# Minibinder mutants against ubiquinone biosynthesis O-methyltransferase

The target is ubiquinone biosynthesis O-methyltransferase from Chromobacterium violaceum.

Target sequence: MSNVDELEIDKFSQLAHKWWDKDSEFKPLHEINPLRLDFIDRHASIAGKKVLDVGCGGGILAESMALRGAQVTGIDLAKKSLKVAQLHSLESGVPIDYRCVAVEDLAAEMPGAFDAVTCMEMLEHVPDPESVVRACSTLVKPGGWVFFSTLNRNAKAYLLAVVGAEYVLNMLPRGTHEYARFLKPSELGRMARHAGLGLQTLSGMGYNPVTRIYSLNDDTAVNYLMATRRAD

Starting binder sequence: SKTVFQLAFLMVRAARQRNLDEFERLVDELQEQEQSDIPQFQLARDLAREFRAAGRVPPERLAKAAKRLFFALTKD

Co-folded model of the target and the binder:
Amino acid sequence: MSNVDELEIDKFSQLAHKWWDKDSEFKPLHEINPLRLDFIDRHASIAGKKVLDVGCGGGILAESMALRGAQVTGIDLAKKSLKVAQLHSLESGVPIDYRCVAVEDLAAEMPGAFDAVTCMEMLEHVPDPESVVRACSTLVKPGGWVFFSTLNRNAKAYLLAVVGAEYVLNMLPRGTHEYARFLKPSELGRMARHAGLGLQTLSGMGYNPVTRIYSLNDDTAVNYLMATRRAD
Amino acid sequence: SKTVFQLAFLMVRAARQRNLDEFERLVDELQEQEQSDIPQFQLARDLAREFRAAGRVPPERLAKAAKRLFFALTKD
């Protein structure tokens, strides 16, 4: 048994421990996960179904879907995050098929392979979100479900996040860098429709700083969840 | 064909189930697939042999050997 092997295992174990620690800086991901999971399961009834988690990160959503009986595949391009997910799966014994692959490449390989596809908090980080939306549509079966989430770039999100918290009201160019990455619900809905995905449900997700509770609501100003369904 | 991760997952499960035959089969399958001669393969076999012979190896140590293989084969 090599001391070098023990040190390498310890480094990744520490990263996975922090990612999965509900009291760490990753706490918000753990707190929103029941809301995302319930939203997905309410629409797609994932027990016994094949589900793809696009941009799966450290695996929090993917493992929770598998615990509800889904056959989960998780994909990400971030190798470090994916290794966290893989290490946690080895520890938890929750079976997930993790792959380091672009969603467009998987779509070319496995068209129509999944009953449901999730793409949560990912689109704001890609240069071509419509390409990702089309890939998700290709990967889901006809009649299957595709779920998205992203930050809403409307004026309320700007006021709460940028203007209200920053002392730079006088000289910053408006919306140049934060808002260029966010998609309005209407913009994502259009991309989904162009890809053959019909909008079924749009829900806001809010945070109450007094109670420290996340909840679903009708206010899509900060975050939203979108359920779509692929046409027959 | 199974990935390195999928085989490591199955090895950890076999270790926790005390299924030494399956564990050793999976070690051989992984080594053949990767065409690798890293020492962690023989270390895993030696630990499984010790467990079979004496019964004193906790399943968690055998599972750790599977994790070592996973990290060694996926190191960047």
């Amino acid at each position: 048994m090599s001391n070098v092997d023990e040190l390498e295992i310890d480094k990744f174990s520490q990263l996975a421990h922090k990612w999965w620690d509900k009291d760490s800086e990753f706490k918000p991901l753990h707190e929103i996960n029941p809301l995302r999971l319930d939203f997905i399961d309410r629409h797609a009834s994932i027990a016994g179904k094949k589900v793809l988690d696009v941009g799966c990160g450290g695996g929090i959503l993917a493992e929770s879907m598998a615990l509800r009986g889904a056959q989960v595949t998780g994909i990400d391009l971030a190798k470090k995050s994916l290794k966290v997910a893989q290490l946690h799966s080895l520890e938890s014994g929750v079976p997930i098929d993790y792959r380091c692959v672009a969603v467009e490449d998987l779509a070319a390989e496995m068209p129509g392979a999944f009953d449901a596809v999730t793409c949560m908090e990912m689109l704001e980080h890609v240069p071509d979100p419509e390409s990702v939306v089309r890939a998700c549509s290709t990967l889901v079966k006809p009649g299957g479900w595709v779920f998205f989430s992203t930050l809403n770039r409307n004026a309320k999100a700007y006021l709460l996040a940028v203007v209200g918290a920053e002392y730079v009201l006088n000289m910053l160019p408006r919306g140049t860098h934060e808002y260029a990455r966010f998609l309005k619900p209407s913009e994502l809905g259009r991309m989904a429709r162009h890809a053959g995905l019909g909008l079924q449900t749009l829900s806001g997700m809010g945070y109450n700083p007094v109670t420290r509770i996340y909840s679903l609501n009708d206010d899509t100003a900060v975050n939203y969840l979108m359920a779509t369904r692929r046409a027959d | 064909s199974k990935t390195v991760f999928q085989l490591a997952f199955l090895m950890v499960r076999a270790a926790r189930q005390r299924n030494l035959d399956e564990f050793e089969r999976l070690v051989d399958e992984l080594q053949e697939q990767e065409q690798s001669d890293i020492p962690q393969f023989q270390l895993a076999r030696d630990l499984a042999r010790e467990f079979r012979a004496a019964g004193r190896v906790p399943p968690e140590r055998l599972a750790k050997a599977a994790k070592r293989l996973f990290f060694a084969l996926t190191k960047d």

All structures and outcomes described here come from computation, and none has been measured in an experiment.

## F5Y and F9D

What happens when Phe5 and Phe9, in the binder's first helix, become tyrosine and aspartate?

Prediction: The mutant is far less likely to bind than the starting design, by the model. Phe5 originally rests against target Gln86, Ser89, Leu90 and Tyr98, while Phe9 covers target Ser89, Leu90, Gly93, Val94 and Pro95. The mutant cannot be placed reliably on the target. A charge on this largely nonpolar patch is a plausible cause, although the two mutations are not separated. The starting design remains the incumbent, the best design so far.

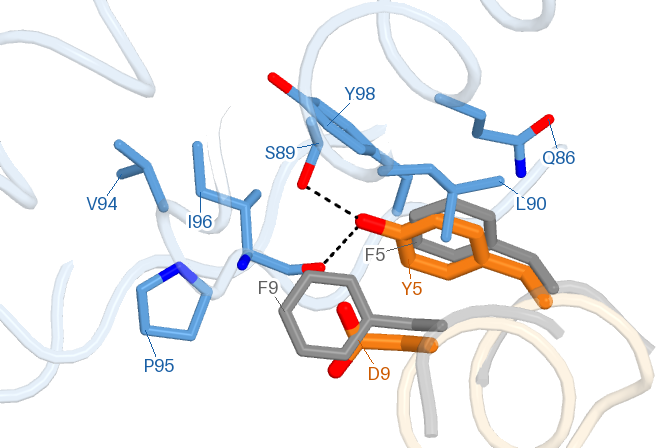
F5Y and F9D near target Gln86, Leu90, Pro95 and Tyr98, with old side chains gray, new ones orange and target residues blue. Only one of the repeated predictions is pictured each time, with dashes for its possible hydrogen bonds; the text goes by what most predictions agree on, which may be fewer bonds.

## K64R and K75R

How does the binder fare with arginine replacing Lys64 in helix 4 and Lys75 in the following loop?

Prediction: It is expected to be a stronger binder. Position 64 keeps its salt bridge to target Glu6 and adds Asp10, while position 75 keeps target Glu8 and adds Asp5. Arginine's broad charged group probably spans neighboring carboxylates better than lysine does, though neither mutation can be credited alone. Binder Lys67 loses contact with target Leu90. Both arginines are carried forward.

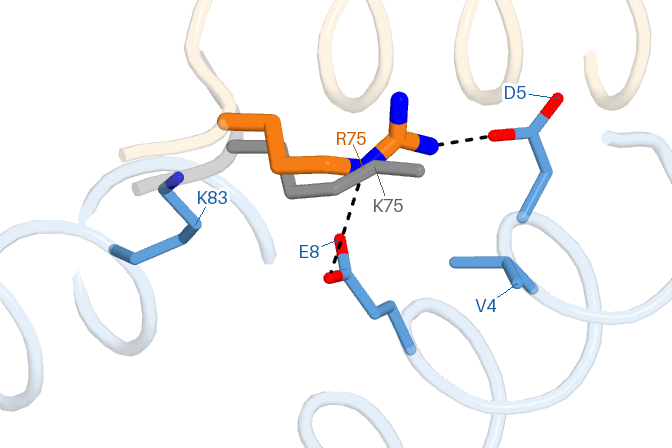
K75R with target Val4, Asp5, Glu8 and Lys83.

## L43E

What does glutamate do in place of Leu43, in binder helix 3?

Prediction: By the model, binding becomes more likely. Leucine makes no lasting target contact, whereas glutamate lies against target Met1 and hydrogen-bonds to its backbone. Binder Arg68 also gains contact with that methionine, so the mutation may help settle the target's N-terminus. L43E joins the incumbent.

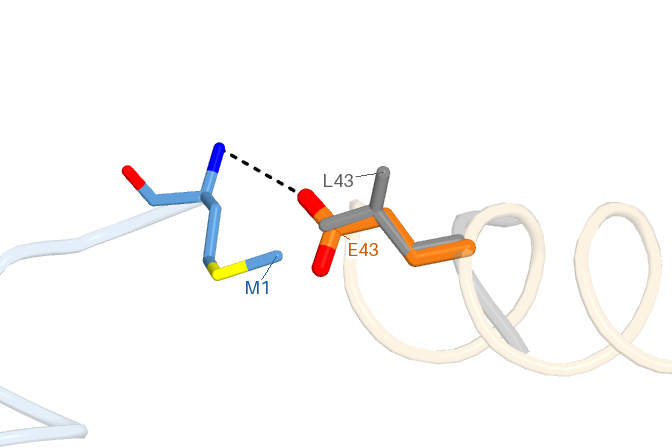
L43E with target Met1.

## R68A and T74E

In binder helix 4, Arg68 becomes alanine and Thr74 becomes glutamate. What follows?

Prediction: A much weaker binder is expected. Alanine still touches target Met1 but gives up arginine's contact with Ile9 and salt bridge to Glu6. Binder Arg64 also loses its bridge to that glutamate. Position 74, whose backbone hydrogen-bonds to target Lys83 in the incumbent, now only grazes it. Either mutation could be responsible, and neither is kept.

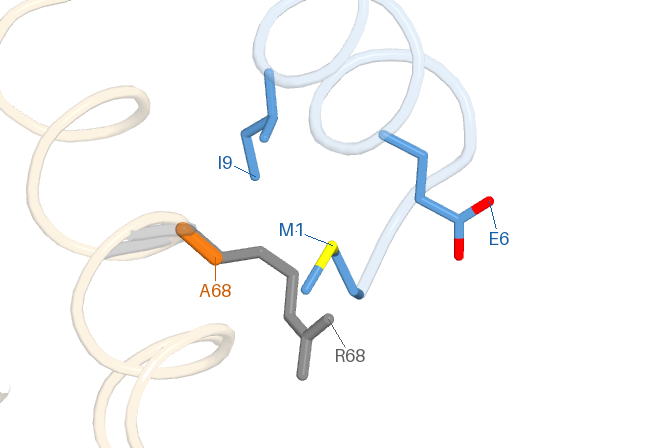
R68A with target Met1, Glu6 and Ile9.

## F9E

What is the effect of changing binder Phe9 alone, to glutamate?

Prediction: The model makes this mutant far less likely to bind. Glutamate still meets target Leu90 and Pro95 but no longer reaches Ser89, Gly93 or Val94. A carboxylate probably pays heavily for shedding water here and cannot cover the surface as a ring does. Farther away, binder Arg64 loses its salt bridges. Phe9 stays.

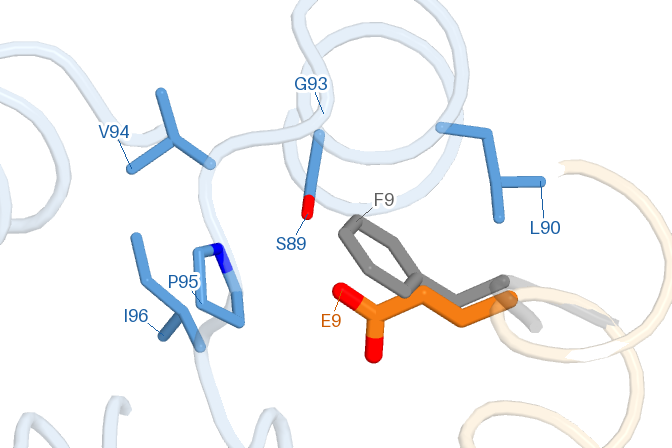
F9E with target Ser89, Leu90, Gly93, Val94 and Pro95.

## F5Q

How does glutamine compare with the binder's Phe5?

Prediction: The mutant is expected to be a weaker binder. Glutamine stays against target Gln86 and Tyr98, and forms hydrogen bonds to Gln86 and to the backbone of Ile96 and Tyr98. However, it loses the ring's contact with target Leu90. The new polar bonds apparently do not repay the lost nonpolar packing, and the incumbent stands.

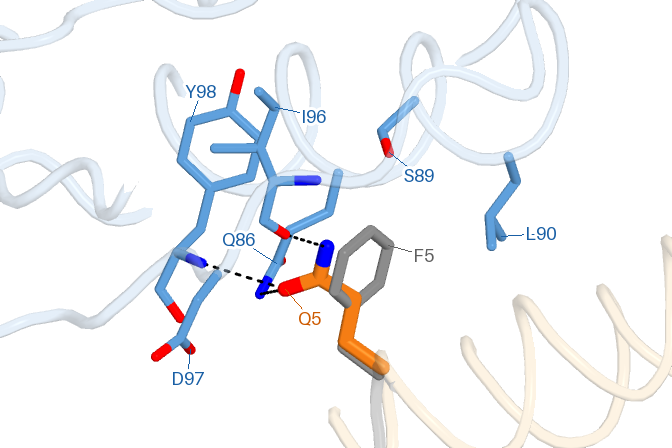
F5Q with target Gln86, Leu90, Ile96 and Tyr98.

## Q6K and F70Q

What if binder Gln6 in helix 1 becomes lysine and Phe70 in helix 4 becomes glutamine?

Prediction: Binding is much less likely, by the model. In the incumbent, Gln6 only brushes target Asp97, while Phe70 leans on target Lys83 and Gln86. The mutant has no trustworthy bound arrangement to compare. Losing the ring seems the likelier cause, but this pair cannot establish that. Both mutations are dropped.

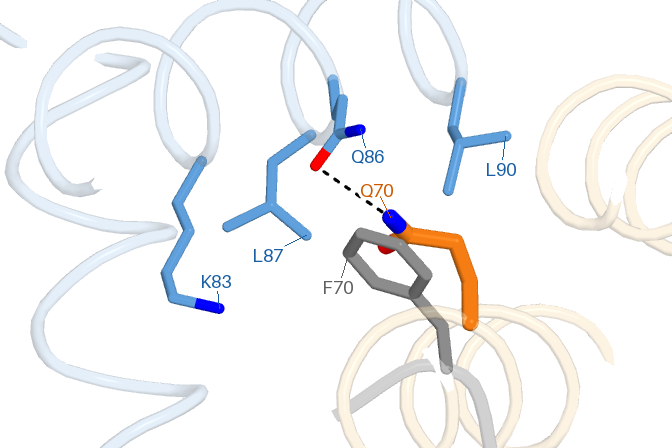
F70Q with target Lys83, Gln86, Leu87 and Leu90.

## Q40E and K67I

Binder Gln40 in helix 3 becomes glutamate, and Lys67 in helix 4 becomes isoleucine. What is the net effect?

Prediction: This mutant is about as likely to bind as the incumbent, by the model. Position 40 exchanges a hydrogen bond to target Asp5 for a negative charge beside that acid. Position 67 loses its salt bridge to target Glu91, but keeps Leu87 and adds nonpolar contact with Ile9. Better packing may offset poorer electrostatics. Neither mutation is carried forward.

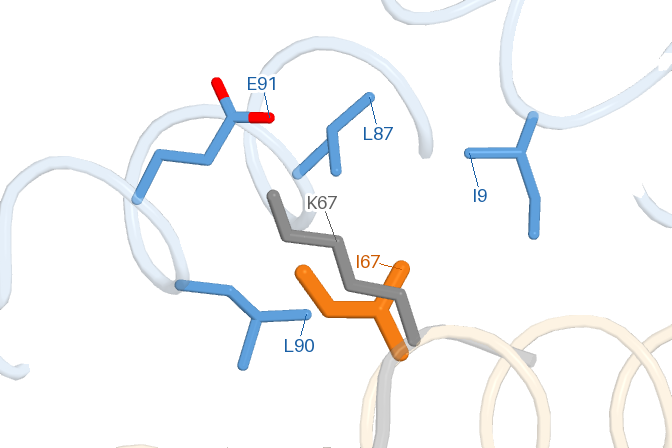
K67I with target Ile9, Leu87, Leu90 and Glu91.

## F9W and A72K

What comes of tryptophan at binder position 9, together with lysine for Ala72 in helix 4?

Prediction: The expected result is a weaker binder. Tryptophan covers much the same patch as phenylalanine and hydrogen-bonds to target Ser89. Lysine forms a salt bridge with target Asp5, which alanine hardly reaches. However, binder Gln40 loses its hydrogen bond to that aspartate, and binder Thr74 its backbone bond to target Lys83. The larger side chains may shift the fit, though their effects cannot be separated. The incumbent is unchanged.

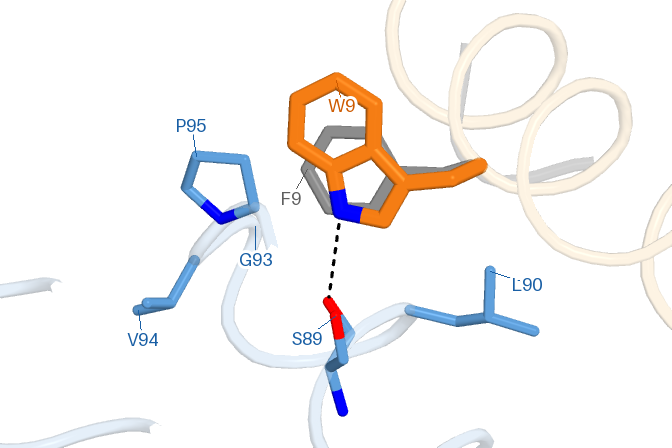
F9W with target Ser89, Leu90, Gly93, Val94 and Pro95.

## E43V

How does valine serve in place of binder Glu43?

Prediction: By the model, the mutant is less likely to bind. Valine still touches target Met1, but its side chain cannot hydrogen-bond to that residue's backbone. Since leucine also ranks below glutamate, this position seems to prefer a polar or acidic group to a hydrocarbon. Glu43 is retained.

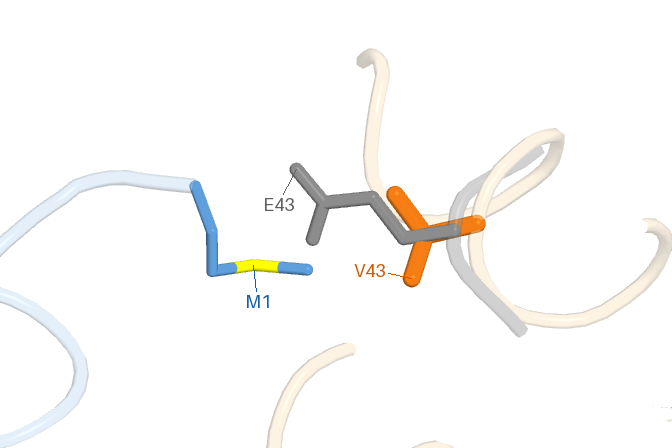
E43V with target Met1.

## Q40H and R75K

What happens when binder Gln40 becomes histidine and Arg75 returns to lysine?

Prediction: This is expected to be a far weaker binder. Both incumbent residues engage target Asp5, Gln40 through a hydrogen bond and Arg75 through a salt bridge. Disturbing them together may loosen this end of the interface, but the mutant's placement is too uncertain to show how. Neither mutation is adopted.

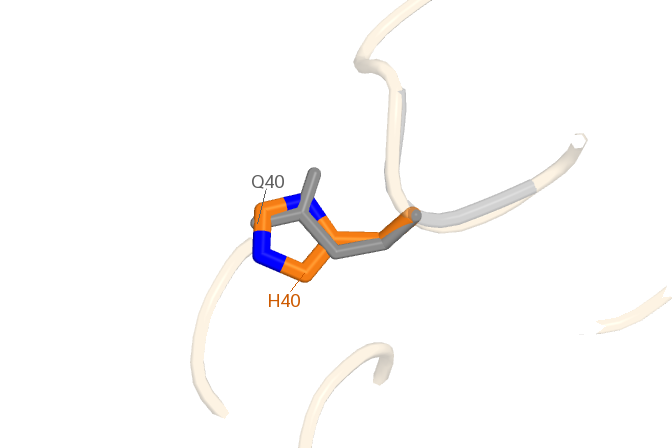
Q40H, with the old binder laid onto the new pose and no target residue near enough to draw.

## F70Y

What does adding a hydroxyl to binder Phe70 do?

Prediction: It leaves the mutant much less likely to bind, by the model. Tyrosine hydrogen-bonds to target Gln86 and trades contact with Lys83 for Leu90. Elsewhere, binder Gln40 loses target Asp5, and binder Arg64 loses target Glu6 and Asp10. Accommodating the hydroxyl may move the binder enough to break these distant pairings. Phe70 remains.

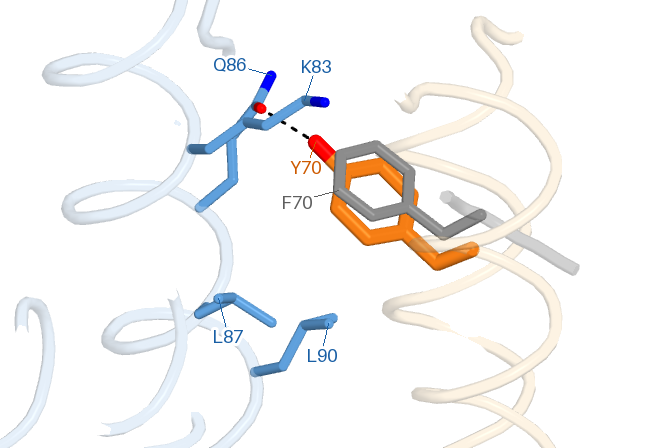
F70Y with target Lys83, Gln86, Leu87 and Leu90.

## Q40E

How does glutamate at binder position 40 fare on its own?

Prediction: A weaker binder is expected, so Gln40 stays. Glutamate abandons target Asp5 and hydrogen-bonds instead to target Ser2 and the backbone of Asn3 and Val4, perhaps because like charges repel. Binder Arg68 also comes away from target Met1 and Ile9. The neutral result of Q40E with K67I therefore suggests that isoleucine compensates in that pair.

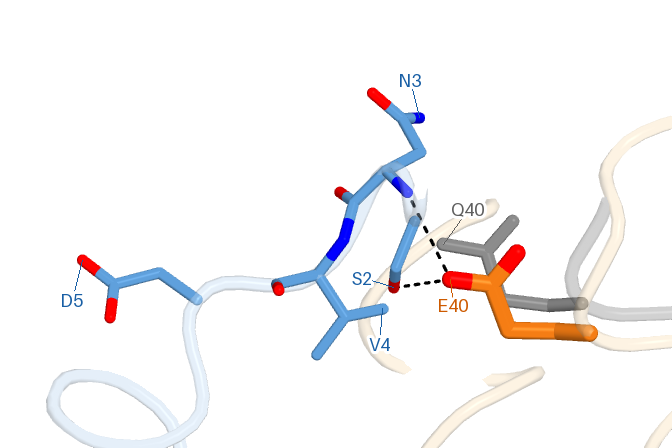
Q40E with target Ser2, Asn3, Val4 and Asp5.

## F71V

What follows when valine replaces Phe71 in binder helix 4?

Prediction: The model rates binding as less likely. The ring reaches target Glu8, Ile9 and Phe12 on one helix and Lys83 and Leu87 on another. Valine retains only Ile9, suggesting that it is too short to span the two helices despite being nonpolar. The incumbent keeps Phe71.

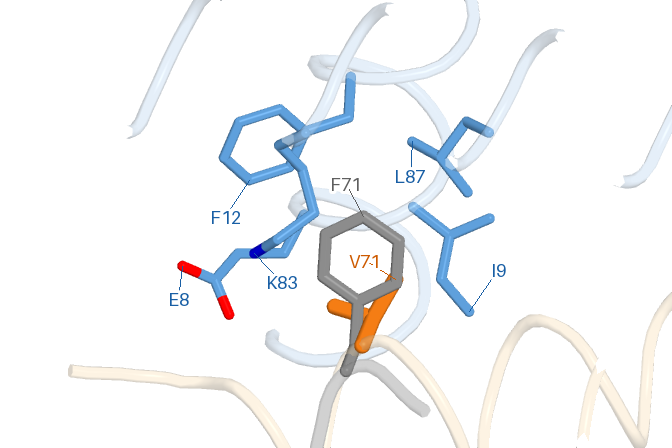
F71V with target Glu8, Ile9, Phe12, Lys83 and Leu87.

## T74V

What if binder Thr74 becomes valine, exchanging a hydroxyl for a methyl?

Prediction: The mutant is expected to be a much weaker binder. The hydrogen bond from this position's backbone to target Lys83 disappears, leaving no persistent target contact. Valine has the same backbone atoms, so threonine's hydroxyl presumably helps hold the geometry that the bond needs. Thr74 is kept.

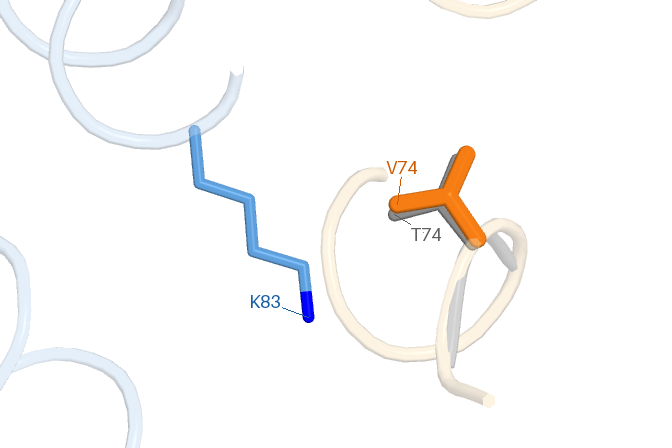
T74V with target Lys83.

## F5H

How does histidine compare with binder Phe5?

Prediction: This mutant is more likely to bind, by the model. Histidine gives up target Tyr98, stays against Gln86 and Leu90, and adds a hydrogen bond to the Gln86 backbone. Its advantage may be that, unlike glutamine, it supplies a polar bond while keeping a ring on target Leu90. F5H enters the incumbent.

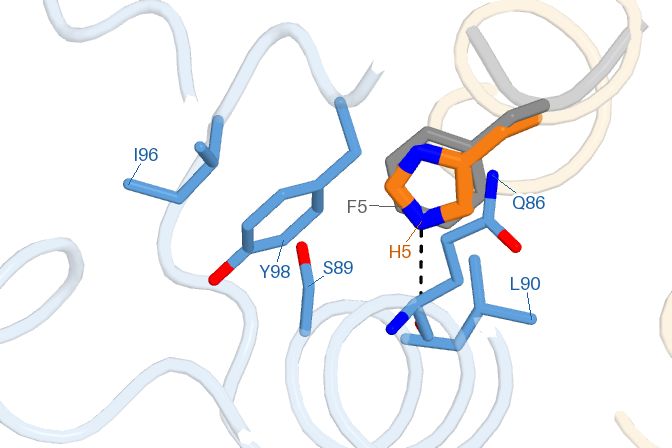
F5H with target Gln86, Ser89, Leu90 and Tyr98.

## Q40N

What is the effect of shortening binder Gln40 to asparagine?

Prediction: It is expected to bind about as strongly as the incumbent. Asparagine loses the hydrogen bond to target Asp5 and touches Met1 instead, so that bond appears dispensable with this neutral replacement. Binder Arg16 also loses its salt bridge to target Glu91, while binder Arg64 gains contact with target Ile9. Gln40 stays.

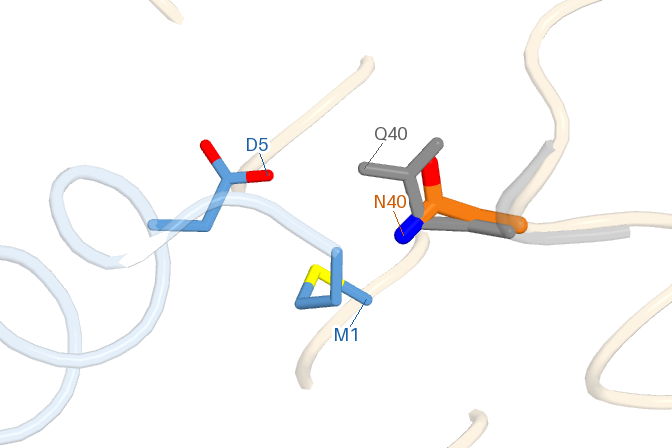
Q40N with target Met1 and Asp5.

## A8I

What does isoleucine do in place of Ala8, in binder helix 1?

Prediction: The modelled likelihood of binding is essentially unchanged. Both side chains sit against target Leu90, and the extra bulk finds no new partner. Elsewhere, binder Arg64 gains target Ile9, and binder Thr74 loses a hydrogen bond to target Lys83. Ala8 is retained.

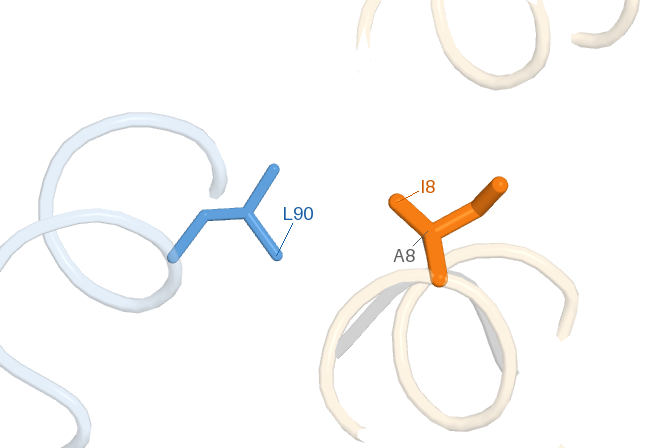
A8I with target Leu90.

## P59A

How does the binder respond when Pro59, early in helix 4, becomes alanine?

Prediction: Neither a stronger nor a weaker binder is expected. Proline and alanine both lack a stable target contact, which probably explains the tolerance. Binder Pro39 gains contact with target Met1, and binder Arg75 loses its bridge to target Asp5, with little net effect. The incumbent stands.

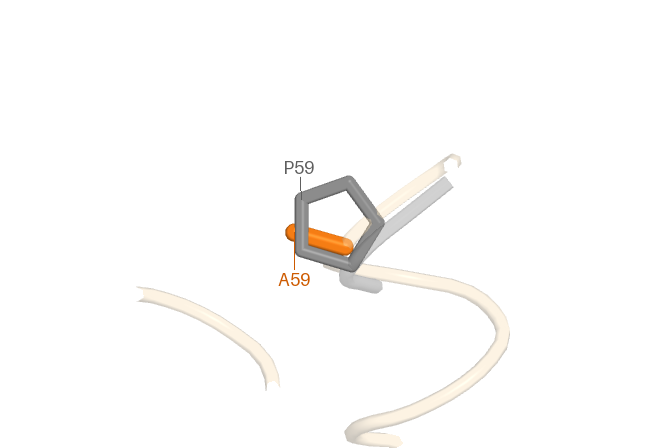
P59A, with no target residue close enough to be shown.

## What this target wants from a binder

The best design overall carries F5H, L43E, K64R and K75R. It is expected to be a much stronger binder than the starting design, and its interface is predicted with confidence.

Final binder sequence: SKTVHQLAFLMVRAARQRNLDEFERLVDELQEQEQSDIPQFQEARDLAREFRAAGRVPPERLARAAKRLFFALTRD

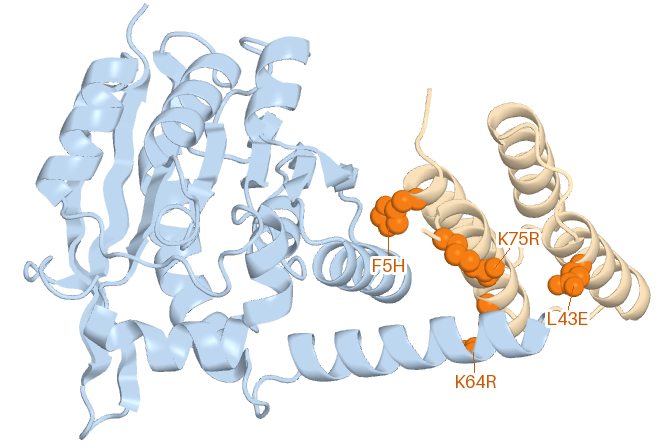
The final complex, with the target pale blue, the binder pale orange and side chains that differ from the start as orange spheres.

The predictions favor rings in binder helix 1 around target Leu90. Position 9 does best with phenylalanine over the target's Gly93 to Pro95 loop, and position 5 with histidine, which combines packing with a hydrogen bond. In helix 4, they favor Phe70 against target Lys83 and Gln86, Phe71 spanning the two target helices, and Thr74 hydrogen-bonded to target Lys83.

Around this core, the predictions favor positive side chains facing the target's acids. Binder Arg64, Arg68 and Arg75 meet the cluster of target Asp5, Glu6 and Asp10, while binder Arg16 and Lys67 meet target Glu91, although none of these is mutated alone. A neutral amide suits binder position 40. Glutamate is preferred at 43, but its contact with target Met1 does not persist in the final model, so the reason is uncertain.

The predictions disfavor a lone acidic substitution at binder position 9 or 40, glutamine at 5, tyrosine at 70, and valine at 43, 71 or 74. They also caution against judging a mutation by the hydrogen bonds it adds, since several mutants gain such bonds while losing packing or salt bridges and are expected to be weaker binders.